The target is a conserved cytosolic protein from Lactobacillaceae, or possibly one domain of it: MNNYSYPIFPDWSKEELMDMMALYNAVESAYEDANGVNAEKVVKLYNRFREINPAKMEQKQIDRDFQNISDYSIYKTFQAATKAKTKNIRM

The starting binder was a nanobody (VHH) of 123 residues: QVQLQESGGGLVQAGGSLRLTCALSERAARRSAQGWFRQPPGKEREFVASLIVVIDEAHYTDSVKGRFTISRDNAENTLYLQMNSLKTEDTAVYYCAAFRDAETFDPSGVAYWGQGTQVTVSS

The predicted pose of the binder on its target:
Amino acid sequence: MNNYSYPIFPDWSKEELMDMMALYNAVESAYEDANGVNAEKVVKLYNRFREINPAKMEQKQIDRDFQNISDYSIYKTFQAATKAKTKNIRM
Amino acid sequence: QVQLQESGGGLVQAGGSLRLTCALSERAARRSAQGWFRQPPGKEREFVASLIVVIDEAHYTDSVKGRFTISRDNAENTLYLQMNSLKTEDTAVYYCAAFRDAETFDPSGVAYWGQGTQVTVSS
Repeated sequence: MNNYSYPIFPDWSKEELMDMMALYNAVESAYEDANGVNAEKVVKLYNRFREINPAKMEQKQIDRDFQNISDYSIYKTFQAATKAKTKNIRM
Repeated sequence: QVQLQESGGGLVQAGGSLRLTCALSERAARRSAQGWFRQPPGKEREFVASLIVVIDEAHYTDSVKGRFTISRDNAENTLYLQMNSLKTEDTAVYYCAAFRDAETFDPSGVAYWGQGTQVTVSS
């Protein structure tokens, strides 16, 4: 069993990889943590994700692959964060 | 459901070695970083070591550098702490942890804790 099952693209730099992992972790926290996750952090990480992966087809593939593995949606988490009335969101 | 489970603790003489093992659930293994904390008698839980697995980057508290090695067997979802040249001040309950992110390595940054394993180093 490979424990790096989340989407990793070989052309990502080390910094880009860390930023993508930070997004995956933030989405996990939104679904799993009783206190949720900071909405502003989710928005910043999502915007970075779009910078790293500017092609919309790649963005959709990453979200789909992540959701197939985790059952969590990156996009829905981002949407909740943009609508947030509080510092933290929970999914 | 248990997300992390430690083993390998025990009693050892100063100068000796122990290897701690932490079985990671799939959920704990997917986190970007895992690590070890310890709680010495009468003290607060303190950071020992962390591993950012995808980039194979380890961080250690100063008092264990050169003596302790964190590693991971990705095929088995198992995290290790090899502890060499043990000192009596290493006596503590050792906890395996999966971090919320790869930036915050104090106890507040932990998403899942193990139950702990006692390490006792006798003089």

Residues are numbered sequentially along each chain, without an antibody numbering scheme. The site centered on a helical stretch of the target bearing Lys14, Leu17, Met18, Met21 and Asn25, followed by the acidic Glu28, Glu32 and Asp33. Beside it lay the N-terminal loop, with Asn3, Tyr4 and Tyr6. The nanobody's CDR2 covered the start of the helical stretch, CDR3 met the acidic end, and CDR1 reached from there to the N-terminal loop.

All structures and outcomes here are computed predictions, and real binding may differ.

## Variant 1: arginine 30 to leucine

In the binder's CDR1, Arg30 lay against the target's Tyr6 and hydrogen bonded to it. Changing it to leucine was predicted to stabilize the complex, and this variant became the running best.

Leu30 gave up the hydrogen bond but still touched Tyr6 and also reached Ile69. The binder's Arg27 gained a hydrogen bond to the target's Ser70 backbone and contact with Tyr72. A compact hydrophobic side chain probably suits the space between a tyrosine ring and an isoleucine.

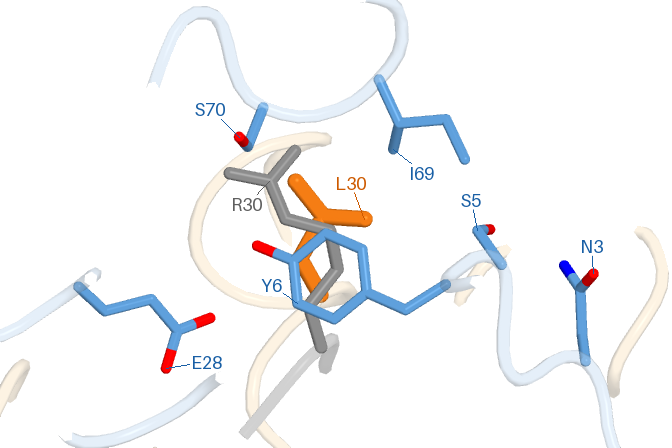
Arginine 30 to leucine, with the old side chain in gray, the new one in orange and target residues, including Tyr6 and Ile69, in blue. The close-ups each come from a single predicted structure, whose polar contacts are dashed; only those that persist from model to model count as bonds in the text.

## Variant 2: arginine 31 to tyrosine

Next along CDR1, Arg31 formed salt bridges with the target's Glu28 and Glu32. With tyrosine there, the modelled interaction got much weaker.

The variant could not be placed reliably on the target. Tyrosine has no positive charge to offer the glutamates, which is the likely problem.

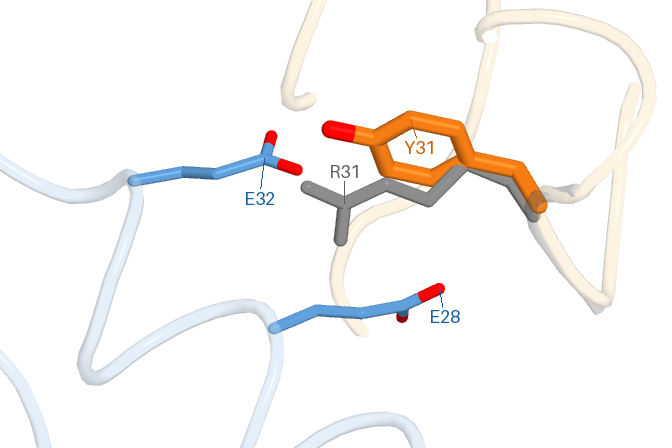
Arginine 31 to tyrosine near Glu28 and Glu32, with the variant laid onto the earlier design's pose.

## Variant 3: serine 32 to tyrosine

Ser32, also in CDR1, touched the target's Tyr4 and hydrogen bonded to Asn25. Tyrosine in its place was predicted to destabilize the complex severely.

No dependable binding arrangement emerged. Both residues carry a hydroxyl, but tyrosine holds it at the far end of a ring that may not fit here.

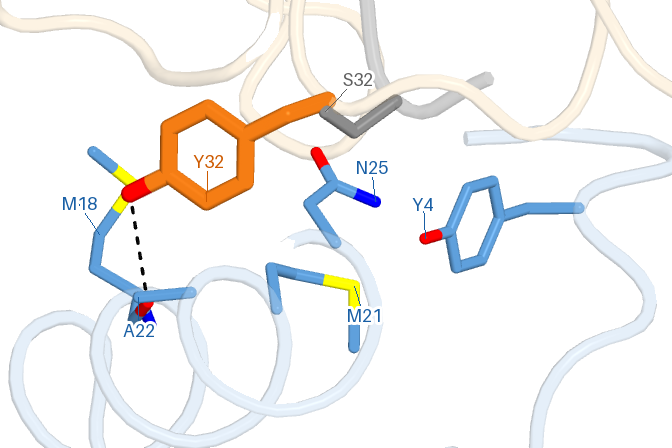
Serine 32 to tyrosine, with the target's Tyr4, Met21 and Asn25.

## Variant 4: serine 32 to histidine

This edit put histidine in place of the same serine, the partner of the target's Tyr4 and Asn25. The modelled interaction got far weaker.

Again the binder's position was uncertain. Histidine can hydrogen bond too, so the two ring substitutions together suggest a shortage of room.

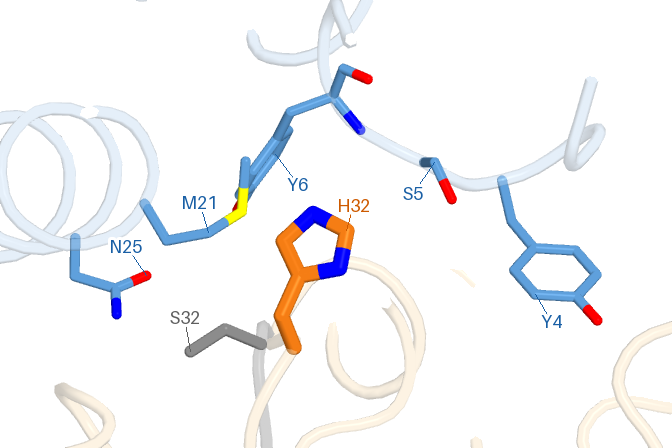
Serine 32 to histidine, with the target's Tyr4, Tyr6, Met21 and Asn25.

## Variant 5: alanine 102 to phenylalanine

In CDR3, Ala102 only grazed the target's Met18 and Asn25. Phenylalanine made the modelled interaction stronger, and the edit joined Leu30 in the running best.

The ring settled against Met18, Met21 and Ala22, although the binder's Val54 lost touch with the target's Ile8. Flexible methionine side chains fit well around aromatic rings, and Phe102 probably buried hydrophobic surface that alanine had left open.

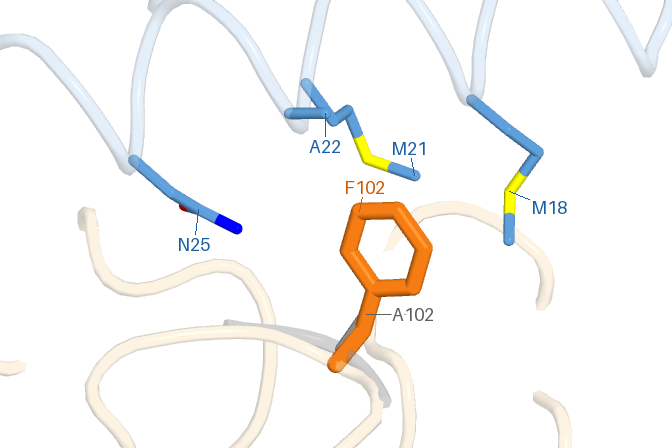
Alanine 102 to phenylalanine, beside the target's Met18, Met21, Ala22 and Asn25.

## Variant 6: aspartate 101 to asparagine

Asp101 in CDR3 had paired with the target's Lys41 at the start, but now rested against Asn25. Swapping it for asparagine left the modelled interaction essentially unchanged, and the running best kept its aspartate.

Asn101 touched Asn25 as well, and the binder's Val54 regained the target's Ile8. The two side chains share a shape, so the negative charge apparently mattered little.

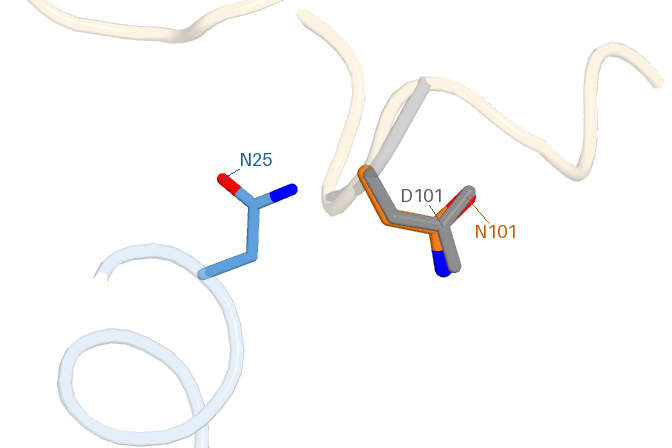
Aspartate 101 to asparagine, next to the target's Asn25.

## Variant 7: phenylalanine 102 to valine

Here valine replaced the CDR3 ring that covered the target's Met18, Met21 and Ala22. The edit was predicted to destabilize the complex.

Val102 reached only Met18. In CDR2, Ile55 lost its own contact with Met18, while Val54 picked up the target's Ile8. Valine is hydrophobic but seems too short to span the patch.

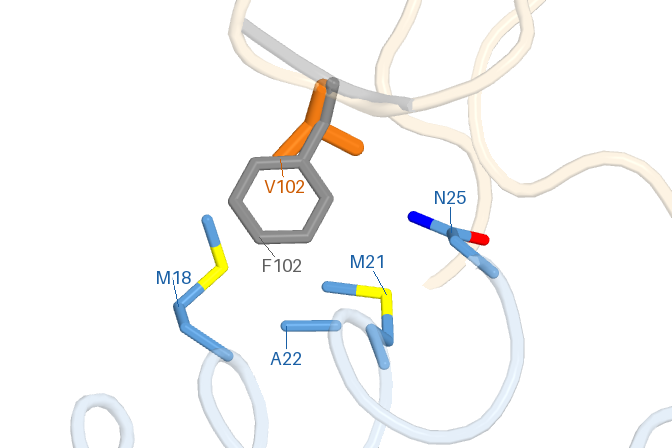
Phenylalanine 102 to valine, with the target's Met18, Met21 and Ala22.

## Variant 8: aspartate 101 to glutamine

The binder's Asp101, lying against the target's Asn25, became glutamine. The modelled interaction got weaker.

Gln101 merely brushed Asn25 and Lys41. Since neutral asparagine had been tolerated, the extra length is a likelier cause than the lost charge.

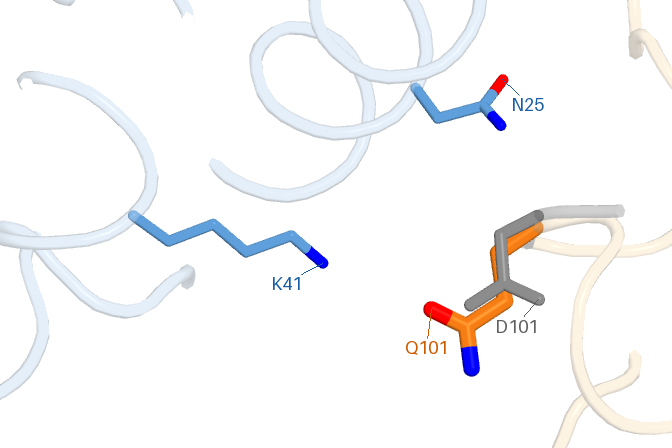
Aspartate 101 to glutamine, with the target's Asn25 and Lys41.

## Variant 9: leucine 30 to glutamate

The binder's Leu30 sat among the target's Ser5, Tyr6 and Ile69. Glutamate at this position was predicted to destabilize the complex sharply.

Glu30 stayed against Ser5 and Tyr6 and hydrogen bonded to the side chain and backbone of Ser5, but lost Ile69. The binder's Arg27 also gained a salt bridge with the target's Glu32. These polar gains probably could not repay the cost of putting a charge in a partly hydrophobic spot.

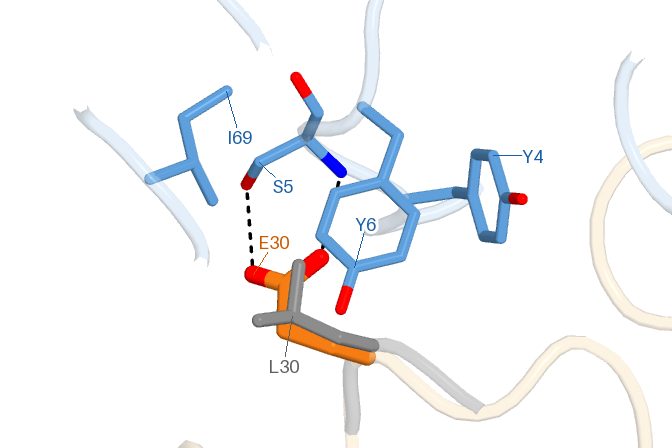
Leucine 30 to glutamate, among the target's Ser5, Tyr6 and Ile69.

## Variant 10: leucine 30 to phenylalanine

The same leucine, in contact with the target's Ser5, Tyr6 and Ile69, was changed to phenylalanine. The modelled interaction became much weaker.

Phe30 kept those neighbors, added Phe66 and Ser70, and made a backbone hydrogen bond to Tyr6. The binder's Arg27 hydrogen bonded to the target's Tyr72, and Val54 traded Tyr4 for Ile8. The contacts do not explain the result, though a rigid ring may strain the fit.

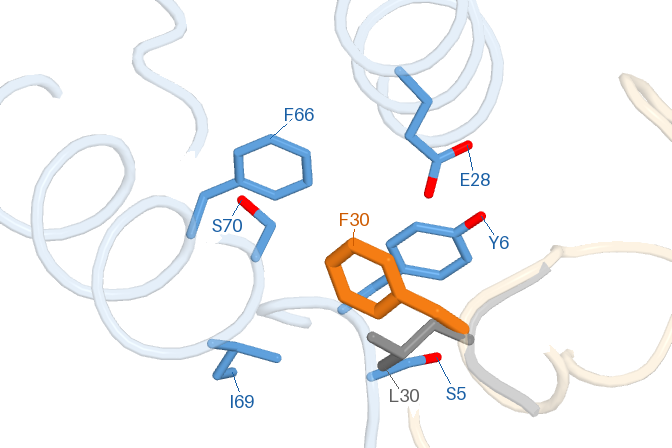
Leucine 30 to phenylalanine, with the target's Ser5, Tyr6, Phe66, Ile69 and Ser70.

## Variant 11: tyrosine 112 to leucine

Tyr112, at the end of CDR3, hydrogen bonded to the target's Glu32. A large destabilization of the complex was predicted when leucine replaced it.

Leu112 made no consistent contact with the target. It is shorter and has no hydroxyl, so it presumably could neither reach the glutamate nor bond to it.

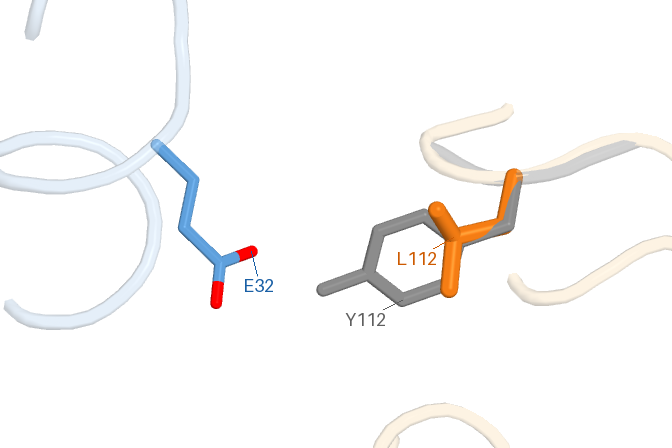
Tyrosine 112 to leucine, near the target's Glu32.

## Variant 12: phenylalanine 102 to serine

Serine took the place of the binder's Phe102, which lay across the target's Met18, Met21 and Ala22. This made the modelled interaction far weaker.

Ser102 only skimmed Met18 and Asn25, and the binder's Ile55 lost contact with Met18. A small polar side chain probably left the hydrophobic patch uncovered.

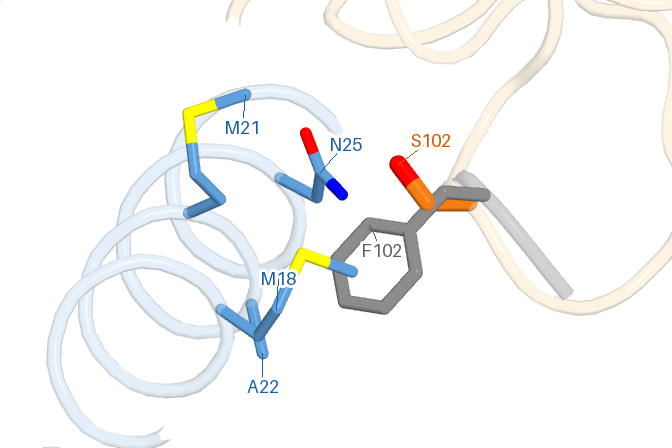
Phenylalanine 102 to serine, with the target's Met18, Met21, Ala22 and Asn25.

## Variant 13: alanine 29 to glycine

Ala29 in CDR1 made only glancing contact with the target's Asn3 and Tyr4. Glycine was predicted to stabilize the complex, and it was carried forward with Leu30 and Phe102 as the running best.

Gly29 itself hardly met Tyr4, but the binder's Leu30 and framework residue Asn77 now both rested against that ring, while Val54 moved from Tyr4 to Ile8. Removing a methyl group, or freeing the backbone, may have let the binder settle around Tyr4.

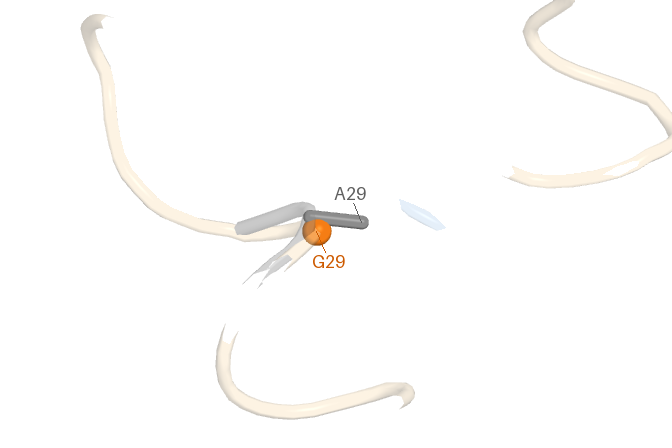
Alanine 29 to glycine, with no target residue close enough to be drawn.

## Variant 14: arginine 31 to tyrosine, with Gly29 and Phe102

The binder's Arg31 still formed salt bridges with the target's Glu28 and Glu32 when tyrosine was tried on the updated running best. The edit was predicted to destabilize the complex greatly.

As before, the binder found no reliable placement. The gains elsewhere apparently could not make up for the missing salt bridges.

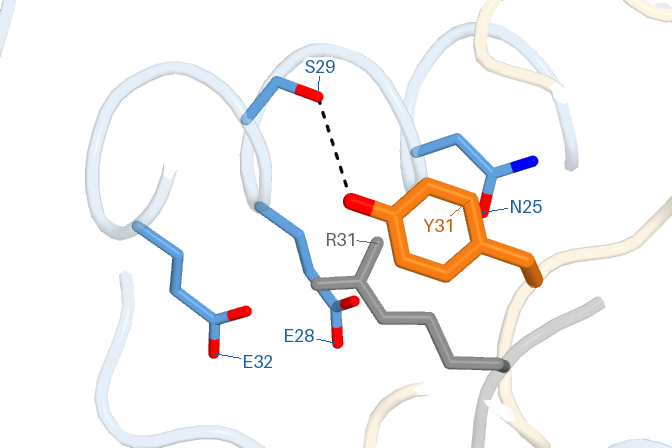
Arginine 31 to tyrosine, with the target's Asn25, Glu28, Ser29 and Glu32.

## Variant 15: phenylalanine 102 to serine, with Gly29

Phe102 continued to cover the target's Met18, Met21 and Ala22, and serine was now tried alongside Gly29. The modelled interaction got much weaker.

This time even the binder's position was in doubt, which supports the idea that the ring helped anchor CDR3.

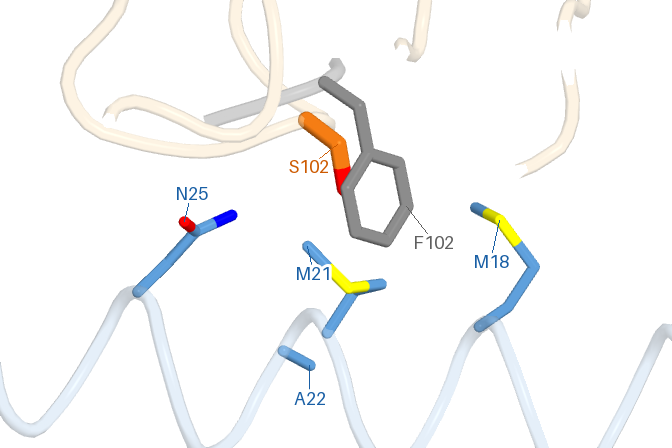
Phenylalanine 102 to serine in the Gly29 design, near the target's Met18, Met21 and Ala22.

## Variant 16: phenylalanine 102 to isoleucine

Isoleucine was substituted for the binder's ring over the target's Met18, Met21 and Ala22. The prediction was a less stable complex.

Like valine, Ile102 touched only Met18. These side chains branch close to the backbone and seem unable to match the reach of a flat ring.

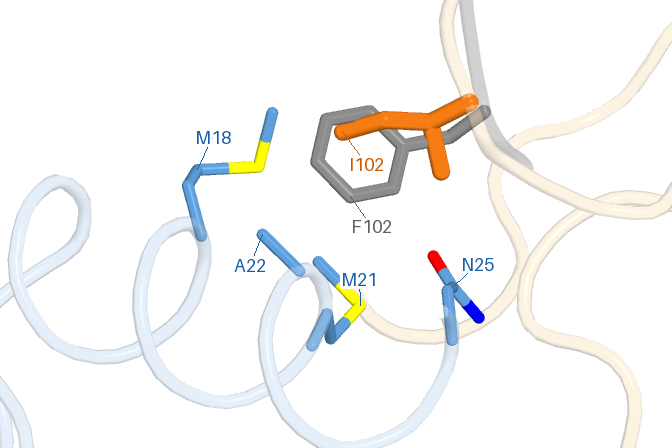
Phenylalanine 102 to isoleucine, beside the target's Met18, Met21 and Ala22.

## Variant 17: phenylalanine 102 to tryptophan

Tryptophan offered a larger ring in place of Phe102 and its contacts with the target's Met18, Met21 and Ala22. It weakened the modelled interaction by a wide margin.

Trp102 kept both methionines but lost Ala22. That loss alone hardly explains so large an effect, and the double ring may simply be too bulky to seat well.

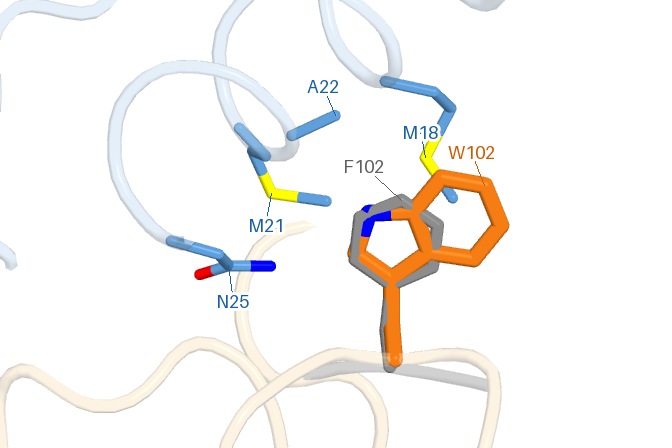
Phenylalanine 102 to tryptophan, with the target's Met18, Met21 and Ala22.

## Variant 18: glutamate 26 to tryptophan

Glu26, at the start of CDR1, lay against the target's Tyr4. With tryptophan there, the modelled interaction got weaker.

Trp26 contacted Ile69 instead. The binder's Leu30 lost Tyr4 and Ser5, and Asn77 lost Tyr4, while Val54 returned to Tyr4 and Asn74 met Asn3. The large ring probably upset the arrangement around Tyr4 that had come with Gly29.

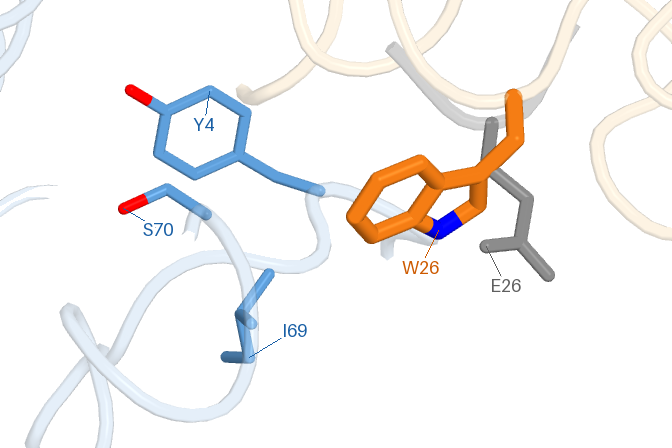
Glutamate 26 to tryptophan, with the target's Tyr4, Ile69 and Ser70.

## What this target wants

The best design overall was variant 13, combining alanine 29 to glycine, arginine 30 to leucine and alanine 102 to phenylalanine. Its modelled interaction was much stronger than the starting binder's, and its interface was predicted with confidence.

Its sequence: QVQLQESGGGLVQAGGSLRLTCALSERAGLRSAQGWFRQPPGKEREFVASLIVVIDEAHYTDSVKGRFTISRDNAENTLYLQMNSLKTEDTAVYYCAAFRDFETFDPSGVAYWGQGTQVTVSS

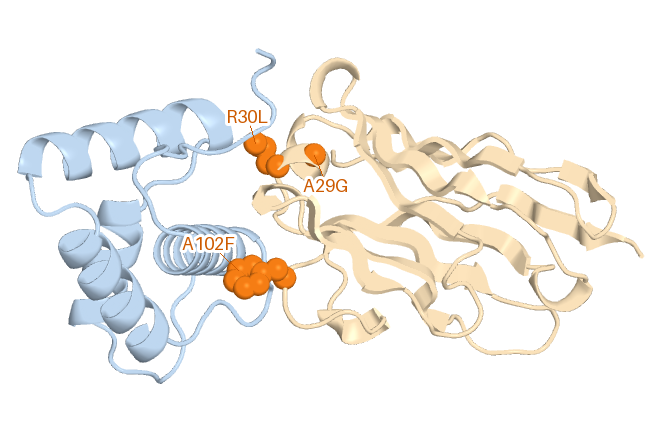
The final complex, with the target in pale blue, the binder in pale orange and the side chains that differ from the start as orange spheres.

The predictions favored hydrophobic side chains of the right size at two binder positions. Phenylalanine at 102 covered the target's Met18, Met21 and Ala22, and leucine at 30 fitted among Tyr4, Ser5, Tyr6 and Ile69. They also favored small residues in CDR1, with glycine at 29 and serine at 32, the latter hydrogen bonded to Asn25.

At the target's acidic end, they favored keeping the binder's Arg31 for Glu28 and Glu32, and Tyr112 as a hydrogen bond donor to Glu32. Position 101 accepted either aspartate or asparagine. Other binder contacts were never tested by an edit, among them Arg27 with Ser70, Asp71 and Tyr72, Val54 and Ile55 with the hydrophobic part of the helix, Glu57 with Lys14, and Arg100 with Asp33.

The predictions argued against rings at 31 and 32, tryptophan at 26, glutamate or phenylalanine at 30, glutamine at 101, leucine at 112, and both smaller and larger replacements for Phe102. Extra contacts did not ensure a stronger modelled interaction, and matching size and chemistry to each patch appeared to matter more.